Scientist: One lysine on a helix of our target, a DUF1488 family protein, faces three charged side chains of a nanobody binder.

The target is: MTFDVTARPDAEGVSFRMHFPDGPGDARVTALVLKEYFGASGSPDTLLEAYRANFRAIHAVAQQKALRGGQAGVTVETGDLKEWEIKGAAGVD

The starting binder is: QVQLQESGGGLVQAGGSLRLSCAASGNTSSIRFTGWYRQAPGKEREFVAAIFSDGDTRYADSVKGRFTISRDNAKNTVYLQMNSLKPEDTAVYYCASLFHKYWGQGTQVTVSS

Co-folded model of the target and the binder:
């Protein structure tokens, strides 16, 4: 499986491209999400590692957020993860 | 691994109160979210309340103002204080942690009119 080589870390998170219903687009996930939910320690390399290990969940959250807002170009934040967790528990059977 | 055990359910008159407990054991430091859900006979399971590791809380609209979720970290226990209970609150109540997909066994709450 080839991972998305366009992912770029910085001090504030990881930027990446993904597919949305209306086509490919830009997305981000914040450093706080990566640290709080996905185990990153805070340096850009660890943020990128956490993104690459968890991109399926991050993409699912980004997709859901984009559908609600009607456009691509979303940033996945801790509030989006909390909403996703609440909904996910209802469907874990 | 985490194990969750609910307690505190029972029979109560409408307008009454109950406090449910969700005791966690095992690798409790990995818990980032504890949620309460309920399921009445013939209905789908629905969200009730949640507390996150940062202290943020969320409530379903149907219980807001009546139910309060809280946590005692020393006891690894999350509480659901249920006030002003209505017959519509009758259900089996479950606590859950989604990070590891753990659920308790459920505790019955019955509110008589």
């Amino acid at each position: 499986m080839t991972f998305d080589v366009t992912a770029r870390p910085d001090a504030e998170g990881v930027s990446f491209r993904m597919h949305f219903p209306d086509g490919p687009g830009d997305a981000r996930v914040t450093a706080l999400v990566l640290k709080e939910y996905f185990g990153a320690s805070g340096s850009p390399d660890t943020l990128l590692e956490a993104y690459r290990a968890n991109f399926r969940a991050i993409h699912a959250v980004a997709q859901q957020k984009a559908l609600r807002g009607g456009q691509a170009g979303v940033t996945v934040e801790t509030g989006d993860l909390k909403e996703w967790e609440i909904k996910g528990a209802a469907g874990v059977d | 691994q985490v194990q969750l055990q609910e307690s505190g359910g029972g029979l109560v008159q409408a307008g009454g109160s109950l406090r449910l407990s969700c005791a966690a054991s095992g690798n409790t430091s990995s818990i980032r979210f504890t949620g309460w859900y309920r399921q009445a006979p013939g209905k789908e399971r629905e969200f009730v309340a949640a507390i996150f590791s940062d202290g943020d809380t969320r409530y379903a609209d149907s219980v807001k103002g009546r139910f309060t979720i809280s946590r005692d970290n020393a006891k690894n226990t999350v509480y659901l204080q249920m006030n002003s209970l209505k017959p519509e609150d009758t259900a089996v109540y479950y606590c859950a942690s989604l990070f590891h997909k753990y659920w308790g066994q459920g505790t019955q709450v019955t509110v008589s009119s």

How do they meet?

Colleague: The structures here are computed, so every binding effect is a prediction, not a measurement. Numbering runs sequentially along each chain. That lysine, Lys82, forms salt bridges with the binder's CDR2 residues Asp54 and Asp56, with positively charged Arg58 nearby. Binder Phe52 rests against target Lys82 and Ile86. In CDR1, Arg32 contacts target Glu36 and Tyr37, while Phe33 covers target Glu85 and Ile86.

Scientist: Does editing the binder's Arg32 to Ile, Arg58 to Trp and Leu98 to Ile reduce affinity?

Colleague: Yes, predicted affinity falls sharply, and no reliable pose emerges. Ile32 cannot reproduce arginine's hydrogen bond to the target's Glu36 backbone, though any of the edits could contribute.

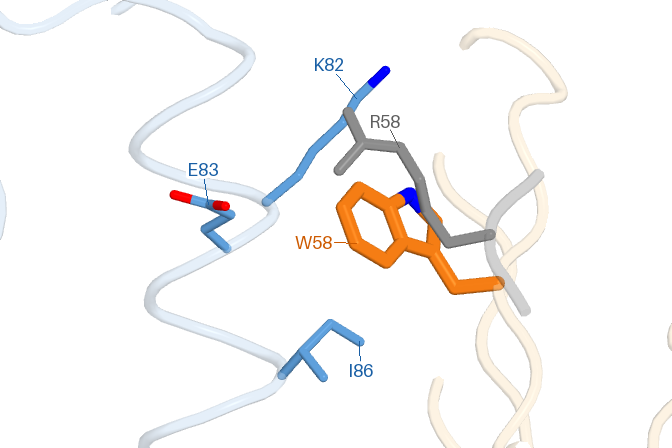
Arg58 to Trp, with the old side chain gray, the new one orange, and target Lys82, Glu83 and Ile86 blue. These views use one predicted model apiece and draw its polar contacts as dashes; the discussion ignores those that don't recur across predictions.

Scientist: Is Arg32 to Lys, Phe52 to Glu and Asp54 to Glu an upgrade?

Colleague: No, a large predicted downgrade, with an uncertain pose. Replacing the ring against target Ile86 with a charge may sacrifice hydrophobic packing.

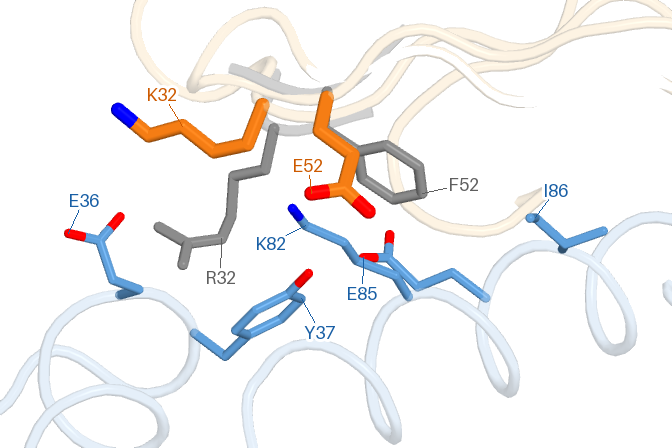
Phe52 to Glu and Arg32 to Lys, overlaid on the earlier pose near target Glu36 and Lys82.

Scientist: Suppose we edit Arg32 to Phe and Arg58 to Val. Is the binder poorer?

Colleague: Yes, much poorer in the prediction, and not confidently placed. Both side chains lose their charge and hydrogen bonding, which may matter beside target Glu36.

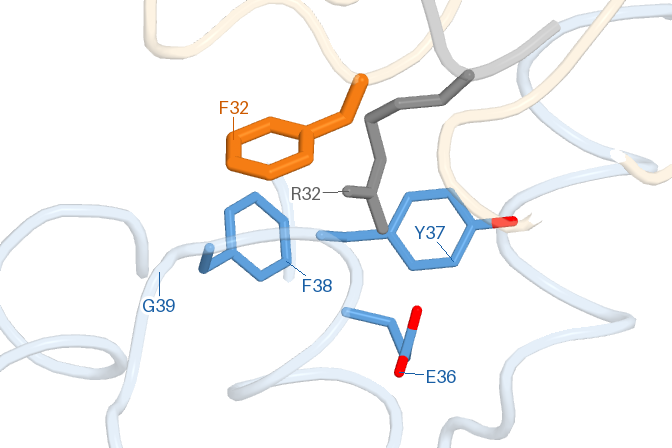
Arg32 to Phe near target Glu36, Tyr37 and Phe38.

Scientist: With Phe52 to Met, Asp54 to Asn and Leu98 to Ser, would binding suffer?

Colleague: Yes, predicted binding suffers badly. This mutant has no dependable pose, perhaps because target Lys82 loses both an aromatic neighbor and a salt bridge.

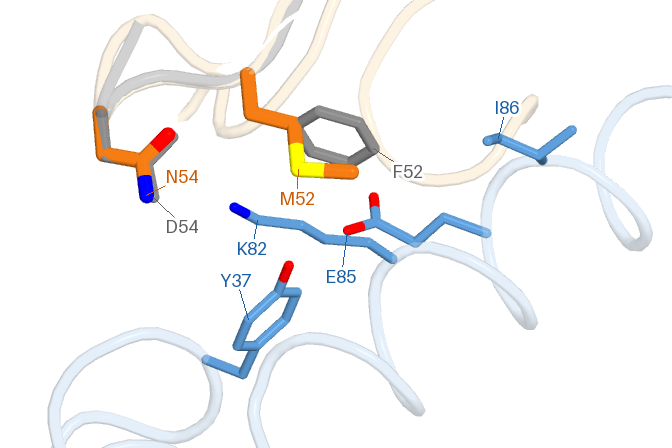
Phe52 to Met and Asp54 to Asn, overlaid on the earlier pose near target Lys82 and Ile86.

Scientist: Do Phe52 to Tyr and Arg58 to Ser reduce affinity?

Colleague: No, predicted affinity seems steady. The pose shifts: Tyr52 meets target Tyr37 and Lys82, while Ser58 only grazes that lysine. Binder Phe33 gains a backbone hydrogen bond to target Glu36 as Arg32 loses its own. These changes may cancel, and the starting binder remains the working design.

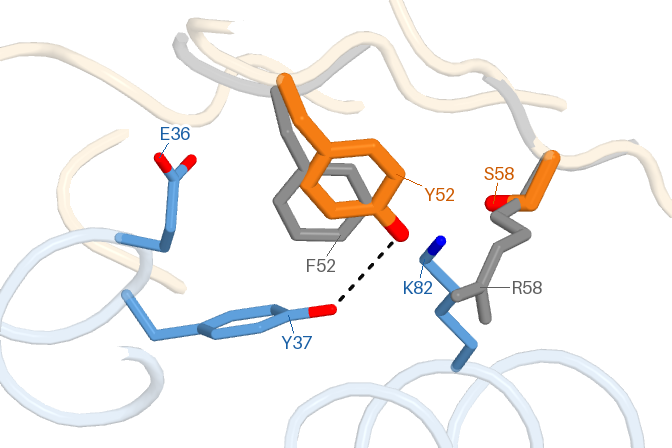
Phe52 to Tyr and Arg58 to Ser near target Tyr37 and Lys82, with the old binder overlaid on the new pose.

Scientist: Is Asp56 to Glu, Arg58 to Tyr and Leu98 to Ser an upgrade?

Colleague: No, a predicted downgrade. The longer acid might reach target Lys82 awkwardly, but the pose is too uncertain to tell.

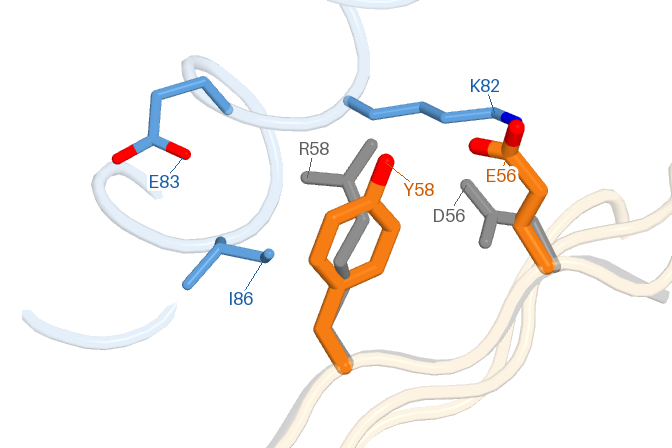
Arg58 to Tyr and Asp56 to Glu, overlaid on the earlier pose near target Lys82 and Ile86.

Scientist: Suppose we edit Phe52 to Lys, Arg58 to Ser and Leu98 to Asp. A poorer binder?

Colleague: Yes, predicted to be far poorer, with no convincing pose. Ser58 is tolerated alongside Tyr52, so suspicion falls on Lys52 repelling target Lys82, or Asp98 repelling target Glu85.

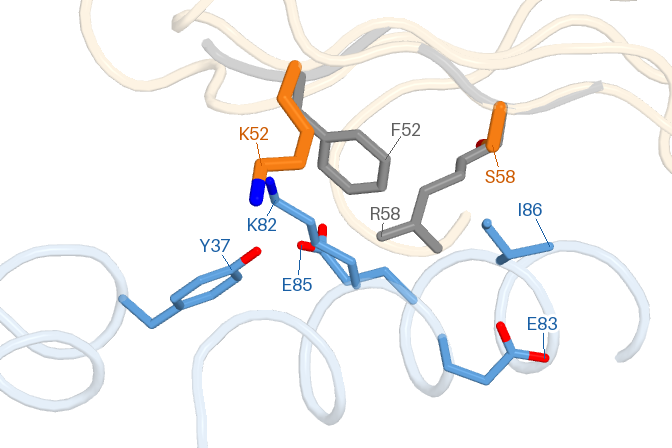
Phe52 to Lys and Arg58 to Ser, overlaid on the earlier pose near target Lys82 and Ile86.

Scientist: With Phe99 to Arg and His100 to Leu in CDR3, would binding suffer?

Colleague: No, predicted binding improves, and both edits enter the working design. Phe99 only brushes target Tyr37 and Glu85, and neither new residue makes a consistent contact, so the contacts don't explain the gain.

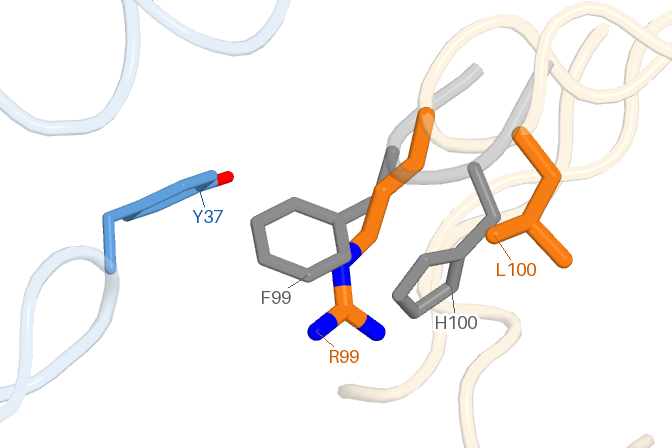
Phe99 to Arg and His100 to Leu, shown with target Tyr37.

Scientist: Do Phe33 to Asp, Asp54 to Glu and Asp56 to Arg reduce affinity?

Colleague: Yes, computed affinity drops steeply, leaving the pose unresolved. Plausible causes are lost packing against target Ile86 and a reversed charge beside target Lys82.

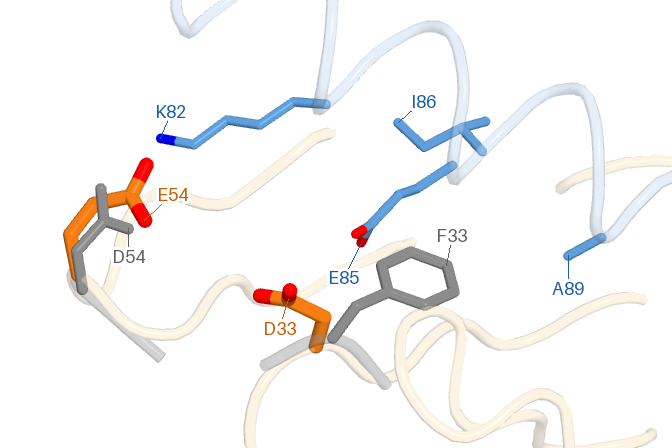
Phe33 to Asp and Asp54 to Glu, overlaid on the earlier pose near target Lys82 and Glu85.

Scientist: Is Phe52 to Leu, Arg58 to His and Leu98 to Val an upgrade?

Colleague: No, a major predicted downgrade, without a trustworthy pose. Leucine is hydrophobic but may not replace a flat ring across target Lys82 and Ile86.

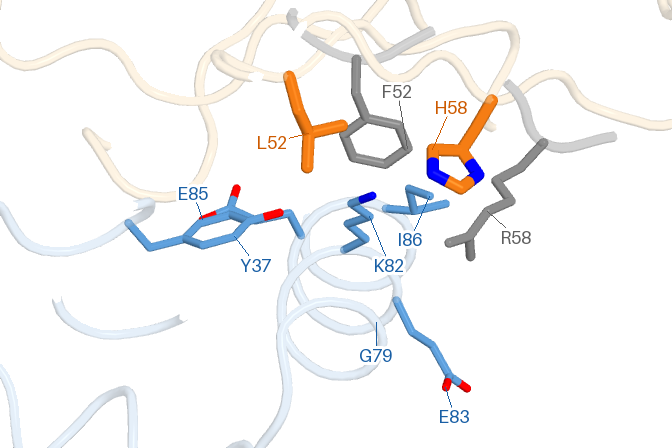
Arg58 to His and Phe52 to Leu near target Lys82 and Ile86.

Scientist: Suppose we edit Phe33 to Arg, Phe52 to Asp and Asp54 to Leu. Is this mutant poorer?

Colleague: Yes, far poorer as modelled, with no clear placement. Losing two rings against target Ile86 and a salt bridge to target Lys82 probably strips away too much.

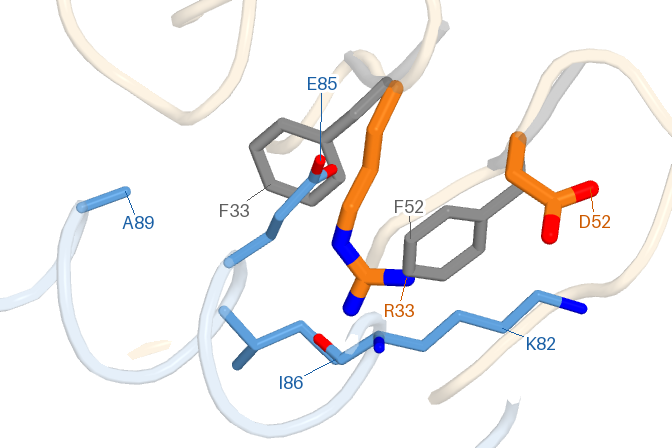
Phe33 to Arg and Phe52 to Asp, overlaid on the earlier pose near target Glu85 and Ile86.

Scientist: With Ser53 to Ile, Asp54 to Asn and Arg58 to Glu, would binding suffer?

Colleague: No, it is predicted to improve, and all three are kept. Glu58 turns a like-charge encounter with target Lys82 into a salt bridge. In a shifted pose, Asn54 hydrogen bonds to target Glu36 and Tyr37, and Ile53 adds packing against that tyrosine. The new bridge may compensate for losing Asp54's, support the earlier Asn54 mutant lacks.

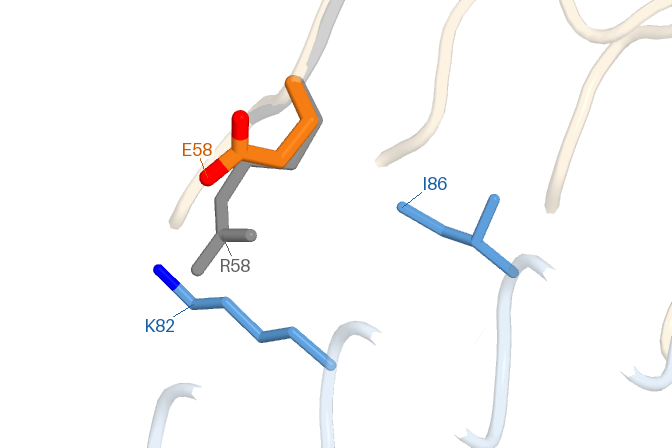
Arg58 to Glu near target Lys82 and Ile86, with the old binder overlaid on the new pose.

Scientist: Do Phe33 to Val, Asn54 to Ile and Glu58 to Asp reduce affinity?

Colleague: Yes, predicted affinity falls heavily, and the pose is doubtful. Isoleucine cannot supply asparagine's hydrogen bonds, and the shorter acid may miss target Lys82.

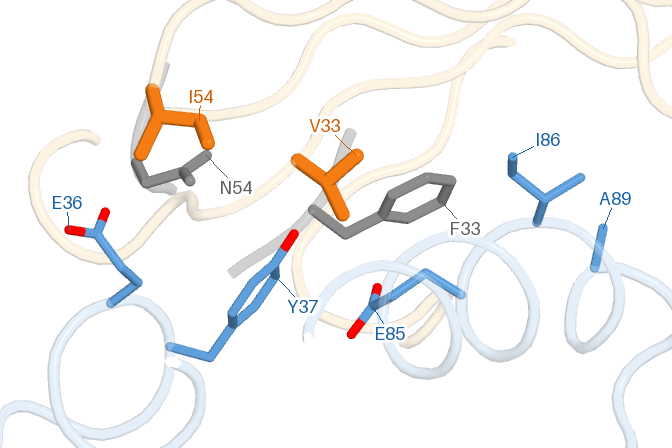
Phe33 to Val and Asn54 to Ile near target Glu36, Tyr37 and Ile86.

Scientist: Is Arg32 to Ile with Glu58 to Tyr an upgrade?

Colleague: No, a steep predicted downgrade, lacking a reliable pose. That may reflect losing Arg32's hydrogen bond, now to the target's Tyr37 backbone, along with Glu58's salt bridge.

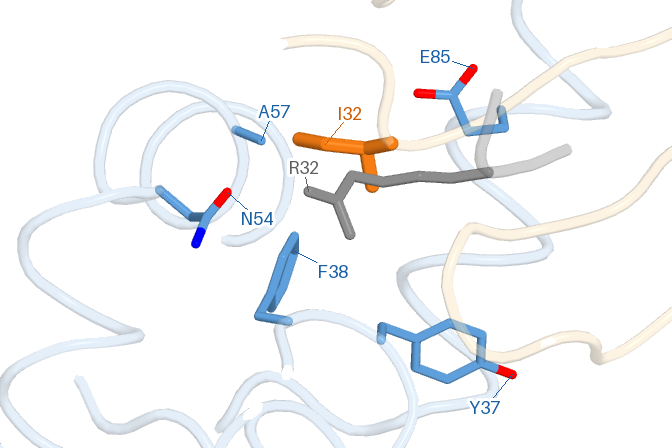
Arg32 to Ile near target Tyr37, Phe38 and Glu85.

Scientist: Suppose we edit Arg32 to Ala, Asn54 to His and Leu98 to Val. A poorer binder?

Colleague: Yes, expected to be much poorer, and its placement is unclear. Alanine probably cannot reach target Phe38 as arginine does, and histidine may fit asparagine's hydrogen bonds badly.

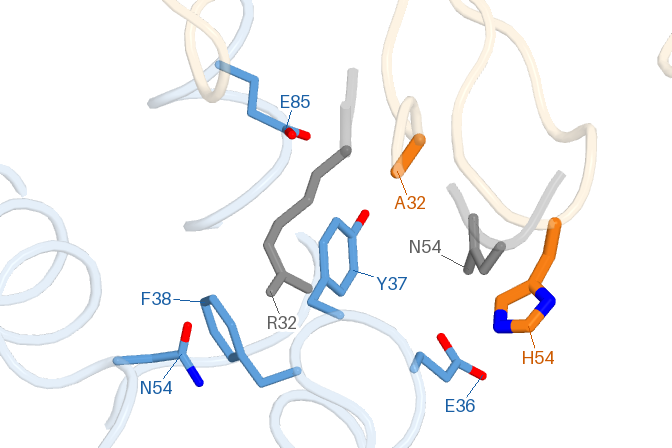
Asn54 to His and Arg32 to Ala near target Glu36, Tyr37 and Phe38.

Scientist: With Phe52 to Arg, Ile53 to Gln and Asn54 to Arg, would binding suffer?

Colleague: Yes, modelled binding suffers severely, with no settled pose. All three originals lie against target Tyr37, and long polar replacements may disrupt that packing.

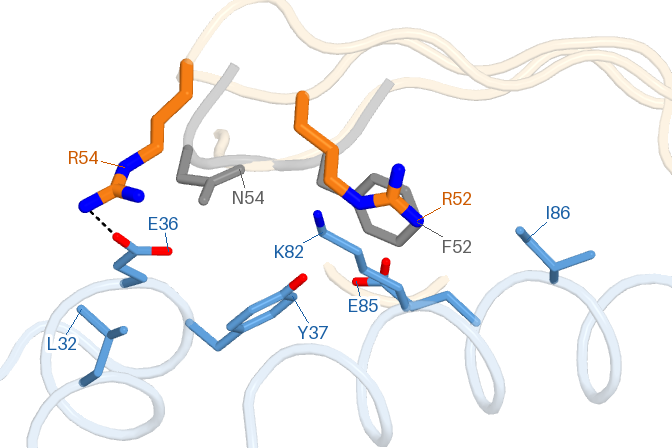
Phe52 to Arg and Asn54 to Arg near target Glu36, Tyr37 and Lys82.

Scientist: Do Thr57 to Ile, Leu98 to Asn and Tyr102 to Arg reduce affinity?

Colleague: No, predicted affinity rises, and this becomes the working design. None of the originals holds a steady contact, while Asn98 and Arg102 merely graze target Glu85 and Val92, respectively. The gain may be indirect: binder Arg32 acquires a salt bridge to target Glu85, although binder Phe33 and Asp56 lose some packing.

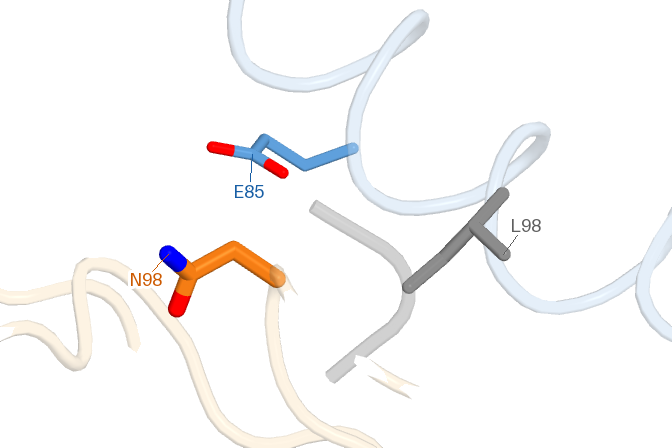
Leu98 to Asn near target Glu85, with the old binder overlaid on the new pose.

Scientist: Is Phe52 to Tyr, Ile53 to Phe and Asp56 to Glu an upgrade?

Colleague: No, a large predicted downgrade, with an uncertain pose. Three bigger side chains may crowd target Tyr37 and Lys82. Tyr52 is tolerated in an earlier mutant, so it need not be the cause.

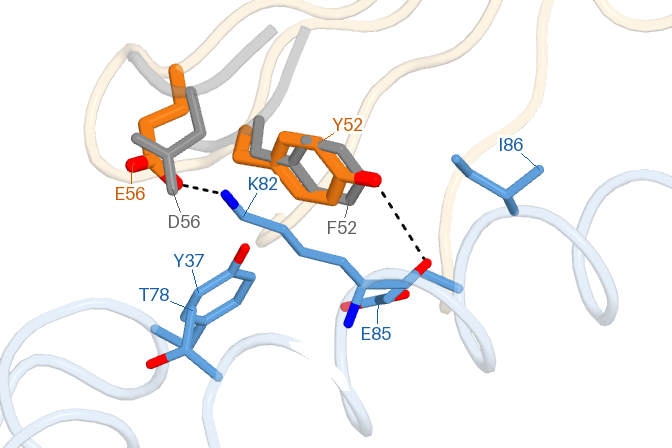
Phe52 to Tyr and Asp56 to Glu near target Tyr37 and Lys82.

Scientist: Which design comes out best?

Colleague: The one carrying Ile53, Asn54, Ile57, Glu58, Asn98, Arg99, Leu100 and Arg102. It is predicted to bind far better than the start, with moderate confidence in its interface.

Its sequence is: QVQLQESGGGLVQAGGSLRLSCAASGNTSSIRFTGWYRQAPGKEREFVAAIFINGDIEYADSVKGRFTISRDNAKNTVYLQMNSLKPEDTAVYYCASNRLKRWGQGTQVTVSS

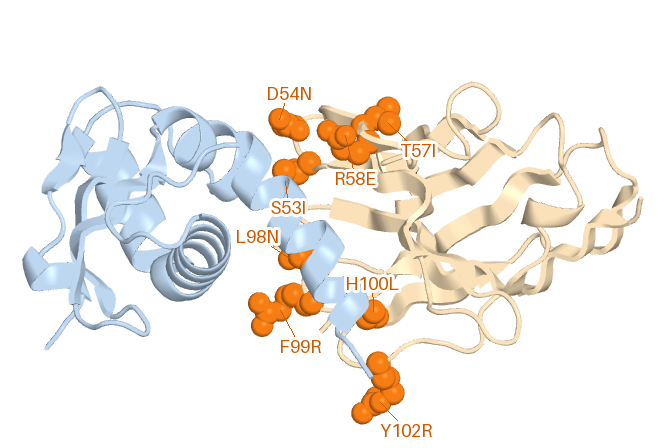
The whole final complex, with the target pale blue, the binder pale orange and side chains differing from the start as orange spheres.

Scientist: So what does this target want from a binder?

Colleague: The predictions favor acids at binder positions 56 and 58 around target Lys82, and a ring at 52 spanning target Tyr37, Lys82, Glu85 and Ile86. Next to it, hydrophobic Ile53 and hydrogen-bonding Asn54 engage target Tyr37. In CDR1 they favor Arg32, reaching target Phe38 and Glu85, beside aromatic Phe33.

The binder's unedited framework residues Tyr37, Phe47 and Trp103 cover target Ile86, Ala89 and Val92, with binder Leu100 also against that valine.

The predictions disfavor replacing Arg32, removing either ring at 33 or 52, or adding positive charge near target Lys82. Every mutant combines edits, so these single-position preferences remain inferences.